Target, the Apple domain of human plasma kallikrein: CHMNIFQHLAFSDVDVARVLTPDAFVCRTICTYHPNCLFFTFYTNVWKIESQRNVCLLKTSESGTPSSSTPQENTISGYSLLTC

Starting antibody Fv: VH: QVQLVESGGGVVRPGRSLRLSCAASGFTFSKYGMNWVRQAPGKGLEWVAYIRKDGSSKYYRDSVKGRFTISRDDSKNTLYLQMNSLRTEDTAVYYCARGKSISIDESGKVDLESVWGLGTTVTVSS VL: DIVMTQSPLSLSVTPGEPASISCRSSQSLLDDDGDGFPDWYLQKPGHSPQLLIYLISLRASGVPDRFSGSGSGTEYTLKISRVEAEDVGVYYCMQIRIRRATFGQGTKLEIK

The two are predicted to dock like this:
């Protein structure tokens, strides 16, 4: 069970869906209840590309964990809470 | 299409046991956590128990802990509630309900599916 | 466990008039990892509960837009802008926190 939220970190795995959310916590809640989402990356309201602001990227991987992560300003990442 | 059907309710005396079943169809049962919720006659809804989709964790309201056991058999698409040491306050209609699930369409529209059975009646009386 | 307290417990409304139901949680739902966002259910007489509102303010599929939800912290509200005869039943707020759901006591809505 991974309850941590990571500031300035982006996962690069495949998106199963994208949705606009007001913050990273709503993004995590949607990931938690989405049947195929394992983890997420959220673009904040100051993200460099205006059209992607507040986008919640719902992600999956074959291993069940992020395959890679990179430092990235104005992003927030975390995990589905389904297993908590 | 998507359907939950409870069975196994009945009239029993205090101290006895019952096993409730909930048959699922029209969706991939193994992808969802499942709940039991009950409603005493003339009373409100009361959550009873939850089981994760992989069966790894089970959660109970305090008043049934140690007496009730939630379980699932994914090969039979069936949820169970084993109710031991029944008390008169356990008298209720028992519903199974699919765990909260959110879908997102191609346009990004969010929807939450809510799936409940019709309930099965358990009466505990002397 | 989080206690959800509804007010009023009974409501009698003239058709076409608005209705408002409040739900108060015993602790803040927004302090808790975002997993405790309340939902609202309607149980019509003789039926299983049906979802109306989830994640505080989102309408479930098929729910008319005269239903709305709002709130934050410990205070949440369901509003019906114009009550219709089909809206009779018992309304419940519910929260789920760490897979442990709790319901409010219910609010019975009747037509005057």
């Amino acid at each position: 069970c991974h309850m941590n939220i990571f500031q300035h970190l982006a996962f690069s795995d495949v998106d199963v869906a994208r949705v606009l959310t007001p913050d990273a916590f709503v993004c995590r809640t949607i990931c938690t209840y989405h049947p195929n989402c394992l983890f997420f990356t959220f673009y904040t309201n100051v993200w460099k590309i205006e059209s992607q602001r507040n986008v919640c990227l719902l992600k999956t991987s074959e291993s069940g964990t992020p395959s890679s992560s990179t430092p990235q300003e104005n992003t927030i990442s975390g995990y589905s809470l389904l297993t908590c | 299409q998507v359907q939950l059907v409870e069975s196994g309710g009945g009239v029993v005396r205090p101290g006895r046991s019952l096993r409730l079943s909930c048959a699922a169809s029209g969706f991939t049962f193994s992808k969802y956590g499942m709940n039991w919720v009950r409603q005493a006659p003339g009373k409100g809804l009361e959550w009873v128990a939850y089981i994760r989709k992989d069966g790894s964790s089970k959660y109970y309201r305090d008043s049934v802990k140690g007496r009730f056991t939630i379980s699932r058999d994914d090969s039979k698409n069936t949820l169970y509630l084993q109710m031991n040491s029944l008390r008169t306050e356990d008298t209720a209609v028992y519903y199974c309900a699919r765990g909260k699930s959110i879908s997102i369409d191609e346009s990004g529209k969010v929807d939450l599916e809510s799936v409940w059975g019709l309930g099965t009646t358990v009466t505990v009386s002397s | 466990d989080i206690v959800m307290t509804q007010s009023p417990l009974s409501l009698s409304v003239t058709p076409g008039e608005p209705a408002s139901i409040s739900c108060r949680s015993s602790q803040s739902l927004l302090d808790d990892d975002g997993d405790g966002f309340p939902d609202w259910y309607l149980q019509k007489p003789g039926h299983s509960p049906q979802l109306l509102i989830y994640l505080i303010s989102l309408r479930a599929s098929g729910v008319p837009d005269r239903f709305s939800g709002s709130g934050s912290g410990t205070e949440y509200t369901l509003k019906i802008s114009r009550v219709e005869a089909e809206d009779v039943g018992v309304y419940y707020c519910m929260q789920i926190r760490i897979r442990r759901a709790t319901f409010g006591q219910g609010t019975k809505l009747e037509i005057k």

The site centres on a target helix carrying Val26, Thr29, Ile30 and Tyr33, with His34 just beyond it. It also takes in the strand residues Ala17, Val19 and Leu58 and the C-terminal loop from Leu81 to Cys84. In the starting design, CDR-H3 sets VH Lys100 and Ile102 against the helix, while VH Ile104 and Val110 reach the strands. VL Phe37 and Leu55 also rest on the helix, and VH Arg52 hydrogen-bonds to the terminal loop.

Numbering is sequential along each chain. All structures and binding effects here come from computation, with nothing measured. Each trial modifies the incumbent, the best design up to that point, and is compared with it.

Trial 1 is VL L55W, and predicted affinity decreases sharply. Leu55, in CDR-L2, lies against target Thr29, whereas the tryptophan variant cannot be placed reliably on the target. A plausible reading is that the indole is too bulky for the space beside the helix. Leucine stays.

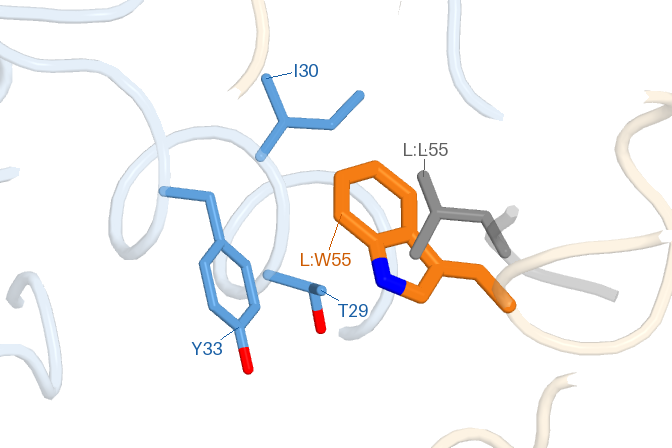
VL L55W beside target Thr29, Ile30 and Tyr33, with the old side chain in gray, the new one in orange and target residues in blue. These views use one predicted model apiece and draw its polar contacts as dashes; the text follows the consensus of the predictions, so the two can differ.

Trial 2, VH R52K, scores about level with the incumbent. In CDR-H2, arginine hydrogen-bonds to the backbone of target Thr83 and Cys84 and leans on Thr83; lysine keeps only the Thr83 bond. Elsewhere, VL Arg99 gains a bond to the backbone of target Leu82, and VL Phe37 loses target Val26. These changes may roughly offset each other. The starting design remains the incumbent.

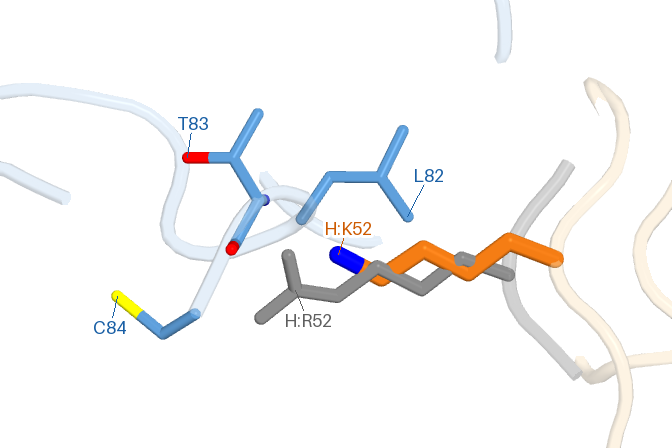
VH R52K with target Leu82, Thr83 and Cys84.

Trial 3 combines VH R52K + VL R99H, and the modelled interaction gets slightly stronger. Lys52 rests on target Thr83 and bonds to its backbone. In CDR-L3, Arg99 only grazes target Cys84, but His99 fits against Leu82 and hydrogen-bonds to its backbone. Since R52K alone is neutral, the compact histidine ring probably supplies the gain, at least alongside lysine. Both substitutions are carried forward.

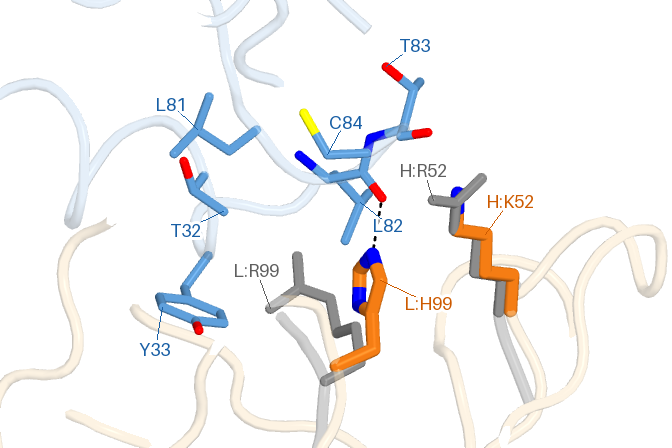
VH R52K + VL R99H with target Thr32, Tyr33 and Leu81 through Cys84.

Trial 4, VH K31T + VL I96W, scores far below the incumbent. VH position 31, in CDR-H1, has no lasting target contact with either side chain. In CDR-L3, Trp96 turns a marginal contact with target Tyr33 into packing and a hydrogen bond from its own backbone. VH Lys52 and VL Ile98 gain contacts on the terminal loop, while VH Ile104 loses target Ile30. The contacts do not readily explain so large a drop, and neither substitution can be singled out. Both are discarded.

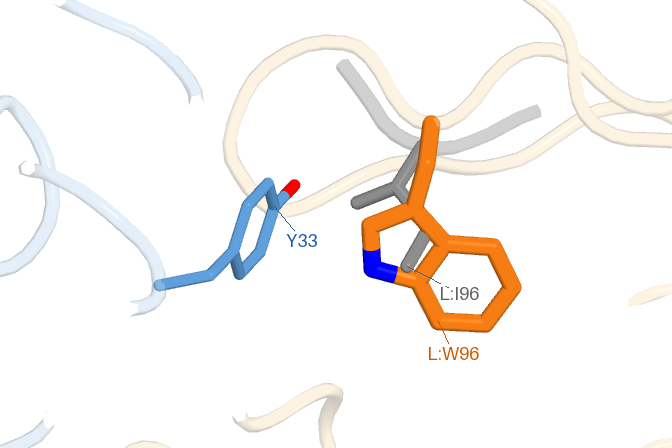
VL I96W next to target Tyr33.

In trial 5, VL D35R, predicted affinity decreases. Asp35, in CDR-L1, sits against target Thr29 and hydrogen-bonds to both its side chain and its backbone. The longer arginine instead reaches target Leu81, touching it and bonding to its backbone. The backbones of VL Asp33 and Gly34 pick up bonds to target Arg28 and Thr29, but in this background the rearrangement apparently fails to repay the loss. The incumbent holds.

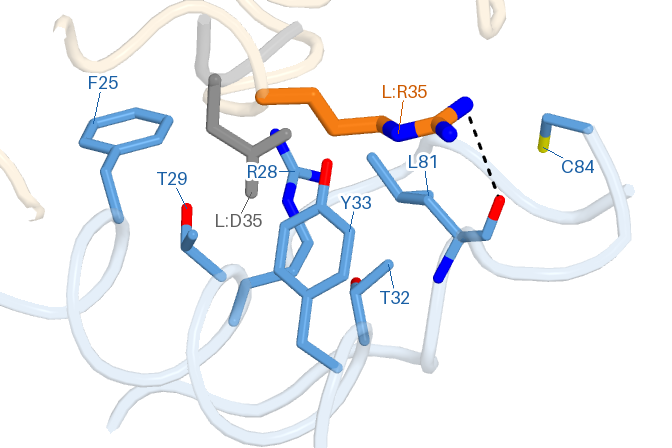
VL D35R among target residues including Arg28, Thr29, Thr32 and Leu81.

Trial 6 is VH I104Q + VL H99I, and the modelled interaction gets much weaker. In the incumbent, Ile104 occupies a largely nonpolar patch formed by target Ala17, Val19, Ile30, His34 and Leu58, while His99 bonds to the backbone of target Leu82. The variant has no dependable bound arrangement. Burying a polar amide in that patch could be costly, as could losing the histidine's hydrogen bond, and the trial does not separate the two. Neither is kept.

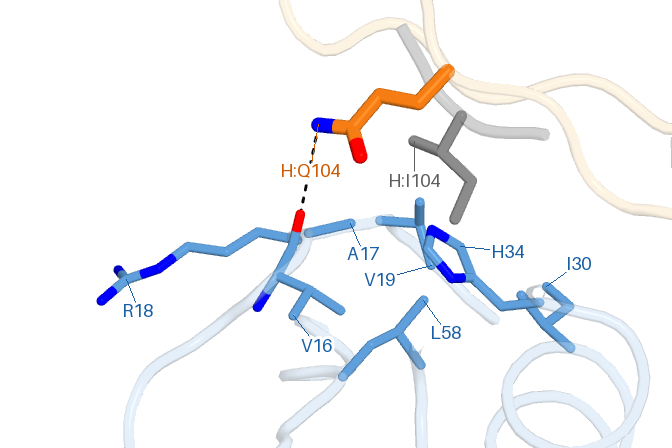
VH I104Q with target residues including Ala17, Val19, Ile30, His34 and Leu58.

With trial 7, VH I104V + VL D35R, predicted affinity increases. Valine retains only target Ala17 and His34 from the isoleucine's contacts. Arg35 gives up the aspartate's bonds to target Thr29 and lies against Thr32 and Leu81, and VL Phe37 loses target Phe25. Because D35R alone is unfavorable on the same incumbent, the gain appears to come from valine or its pairing with arginine. A smaller nonpolar side chain may let CDR-H3 settle more comfortably, though the contacts alone do not show why. The pair becomes the incumbent.

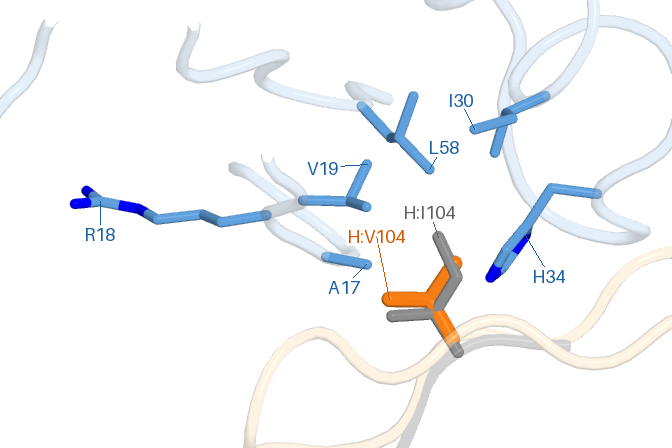
VH I104V with target Ala17, Arg18, Val19, Ile30, His34 and Leu58.

Trial 8, VL L55Q, makes the modelled interaction much weaker. Leu55 now only brushes target Thr29, whereas glutamine packs against it and adds a hydrogen bond. VH Lys31 gains target Pro35 and VL Arg35 gains Phe25, but VH Val104 loses His34. The new bond may not cover the cost of stripping water from an amide, or the shift may unsettle CDR-H3. Leucine is retained.

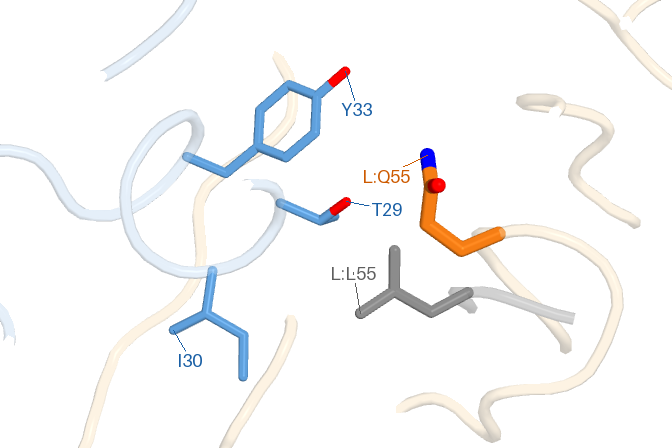
VL L55Q beside target Thr29, Ile30 and Tyr33.

Trial 9, VL R35M + H99M, leaves predicted affinity essentially unchanged. Met35 keeps target Leu81 but lets go of Thr32. His99, which in this incumbent bonds to the backbone of target Cys84, gives way to a methionine resting on Leu82. VL Asp32 gains contacts with target Phe25 and Arg28, and VH Val110 loses Val19. Nonpolar packing seems able to stand in for a hydrogen bond at the terminal loop, but the pair is not adopted.

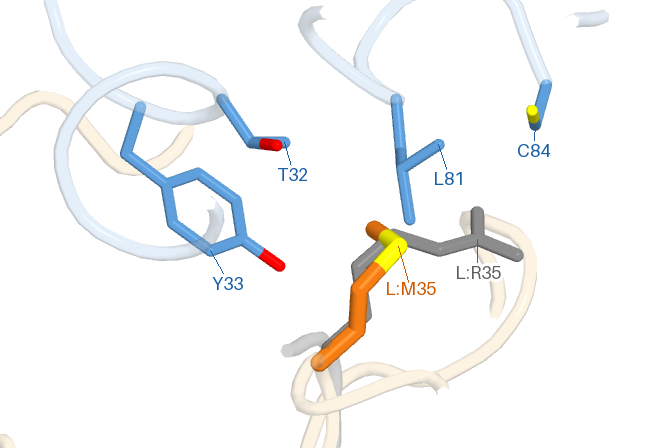
VL R35M with target Thr32, Tyr33, Leu81 and Cys84.

Trial 10, VH V110L, scores above the incumbent. Valine at this CDR-H3 position touches only target Val19; leucine keeps that contact and extends to Ile30. Its extra reach probably lets it bridge the nonpolar surfaces of strand and helix, including a residue that VH position 104 stopped covering when it became valine. Leu110 is carried forward.

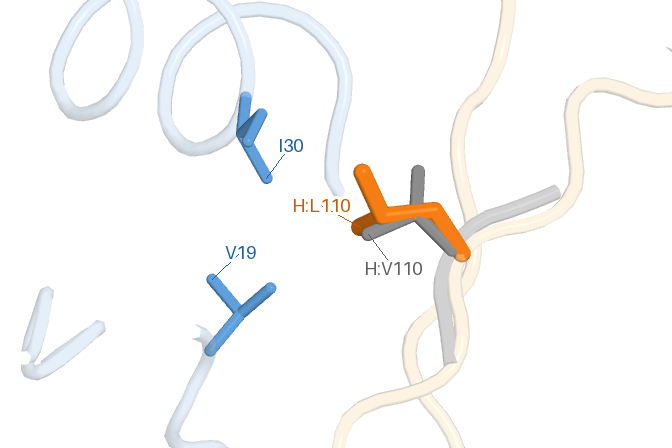
VH V110L with target Val19 and Ile30.

In trial 11, VH S107D + VL H99Y, predicted affinity decreases slightly. Neither serine nor aspartate at VH position 107, in CDR-H3, engages the target consistently. Tyr99 reproduces the histidine's packing and backbone hydrogen bond at target Leu82. With the contacts unchanged, the small loss has no evident cause and cannot be assigned to either substitution. Both are dropped.

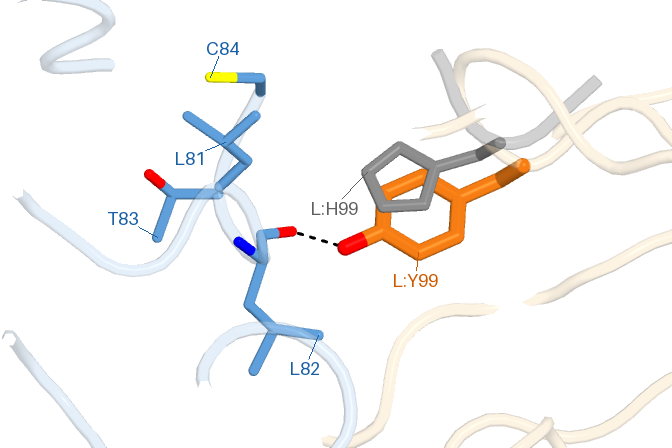
VL H99Y alongside target Leu81, Leu82, Thr83 and Cys84.

Trial 12 is VH I102S, which scores far below the incumbent. Ile102 lies across target Ile30 and Tyr33 and forms a backbone-to-backbone hydrogen bond with Tyr33. With serine, no convincing complex is predicted. Serine could in principle make the same backbone bond, which suggests that the hydrophobic side chain is what holds this part of CDR-H3 against the helix. Isoleucine stays.

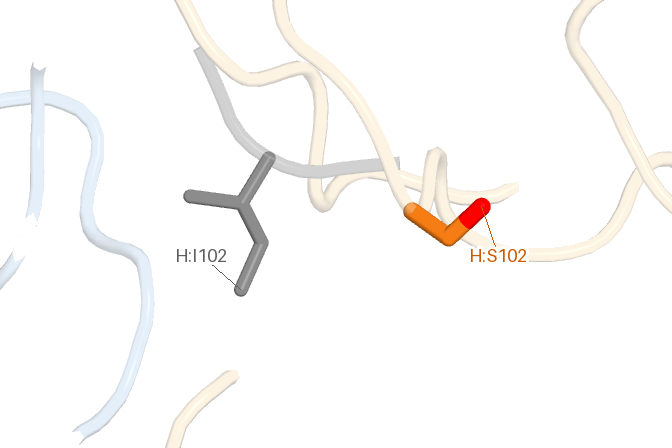
VH I102S, with the old binder laid onto the new pose and no target residue near enough to be drawn.

With trial 13, VH S101I, the modelled interaction gets slightly stronger. Serine makes only glancing contact with target Tyr33 and Pro35, while isoleucine settles against Pro35. The proline ring offers a small nonpolar surface just past the helix, and covering it plausibly extends the hydrophobic footprint of CDR-H3. Ile101 joins the incumbent.

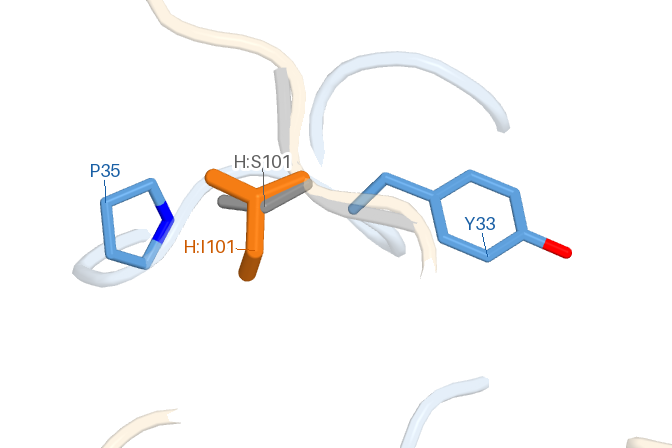
VH S101I with target Tyr33 and Pro35.

Trial 14 pairs VH V104T + VL H99W, and predicted affinity decreases steeply. In the incumbent, Val104 contacts target Ala17 and His34, and His99 engages Leu82; the variant's placement is too uncertain to assign contacts. Threonine has nearly the shape of valine but carries a hydroxyl, so the result echoes the polar glutamine of trial 6. Both trials also alter VL position 99, however, and the bulky tryptophan may contribute here. The incumbent is unchanged.

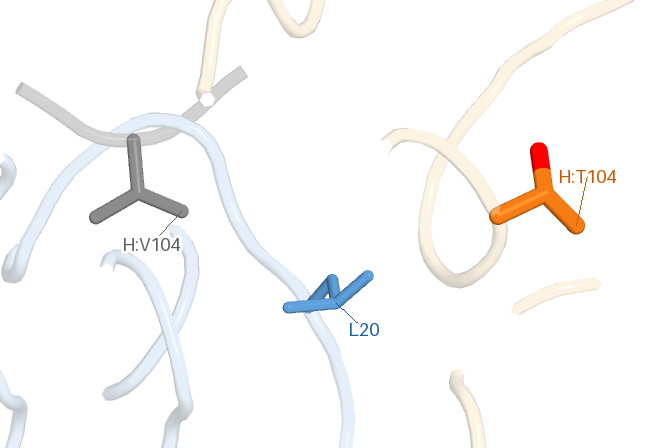
VH V104T, with the old binder laid onto the new pose and target Leu20 drawn.

Trial 15, VL R35Y + H99Y, scores on a par with the incumbent. Arg35 by now has no persistent target contact, whereas Tyr35 touches target Thr29, Thr32, Tyr33 and Leu81. Tyr99 widens the histidine's hold on target Leu82, bonding to the backbone of Leu81, Leu82 and Thr83 and lying against Leu82 and Cys84. VL Asp32 gains target Phe25, but VL Asp31 comes close to target Asp23. Repulsion between those like charges may cancel some of the benefit. Neither substitution is kept.

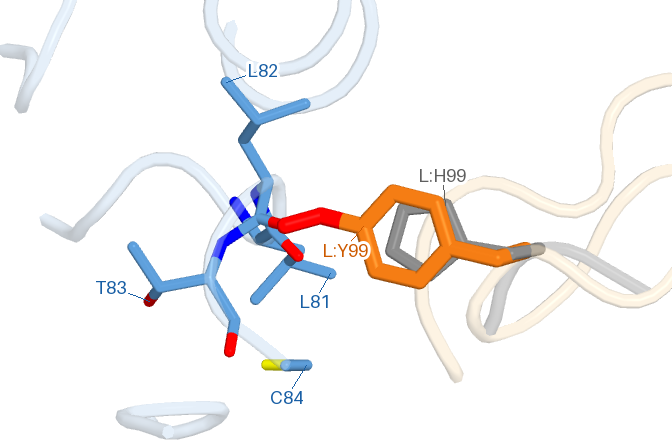
VL H99Y with target Leu81 through Cys84.

The best design overall is the incumbent from trial 13, whose predicted affinity is far above that of the start and whose interface is modelled with confidence. It carries VH R52K + S101I + I104V + V110L and VL D35R + R99H.

Final Fv: VH: QVQLVESGGGVVRPGRSLRLSCAASGFTFSKYGMNWVRQAPGKGLEWVAYIKKDGSSKYYRDSVKGRFTISRDDSKNTLYLQMNSLRTEDTAVYYCARGKIISVDESGKLDLESVWGLGTTVTVSS VL: DIVMTQSPLSLSVTPGEPASISCRSSQSLLDDDGRGFPDWYLQKPGHSPQLLIYLISLRASGVPDRFSGSGSGTEYTLKISRVEAEDVGVYYCMQIRIHRATFGQGTKLEIK

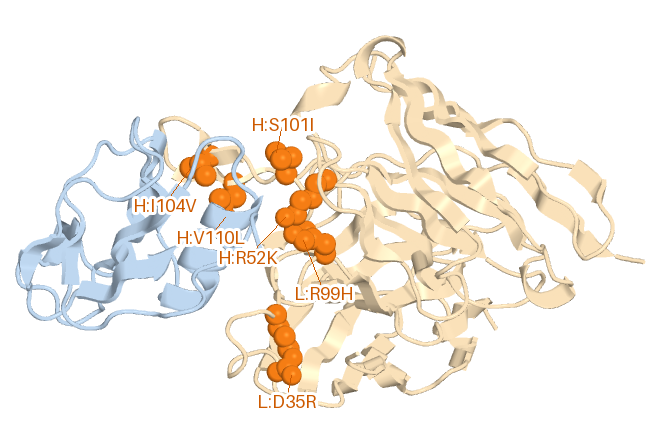
The whole final complex, with the target in pale blue, the binder in pale orange and side chains that differ from the start as orange spheres.

Against this target, the predictions favor a CDR-H3 that lays well-sized aliphatic side chains across the helix and neighboring strands. VH Ile102 appears central, packing against target Tyr33 and pairing with its backbone, with VH Lys100 on the same tyrosine. Around it, the preferred residues are isoleucine at VH 101 for target Pro35, leucine at VH 110 for target Val19 and Ile30, and valine at VH 104 for target Ala17 and His34, the last favored over isoleucine in the company of VL Arg35.

On the helix, VL Phe37 covers target Phe25, Val26 and Thr29, VL Leu55 supplies a medium-sized nonpolar contact with Thr29 and Ile30, and VL Asp33 forms a salt bridge with Arg28. The target's terminal loop offers backbone groups to hydrogen-bonding side chains, here VH Lys52 and VL His99. This edge looks more forgiving, since paired methionines or tyrosines at VL 35 and 99 leave predicted affinity about the same.

The predictions argue against serine at VH 102, against tryptophan or glutamine at VL 55 and, less certainly because they come only in paired substitutions, against polar residues at VH 104 and tryptophan at VL 96. Added contacts alone are a poor guide: the modelled interaction responds best when nonpolar side chains match the size of the surface they cover.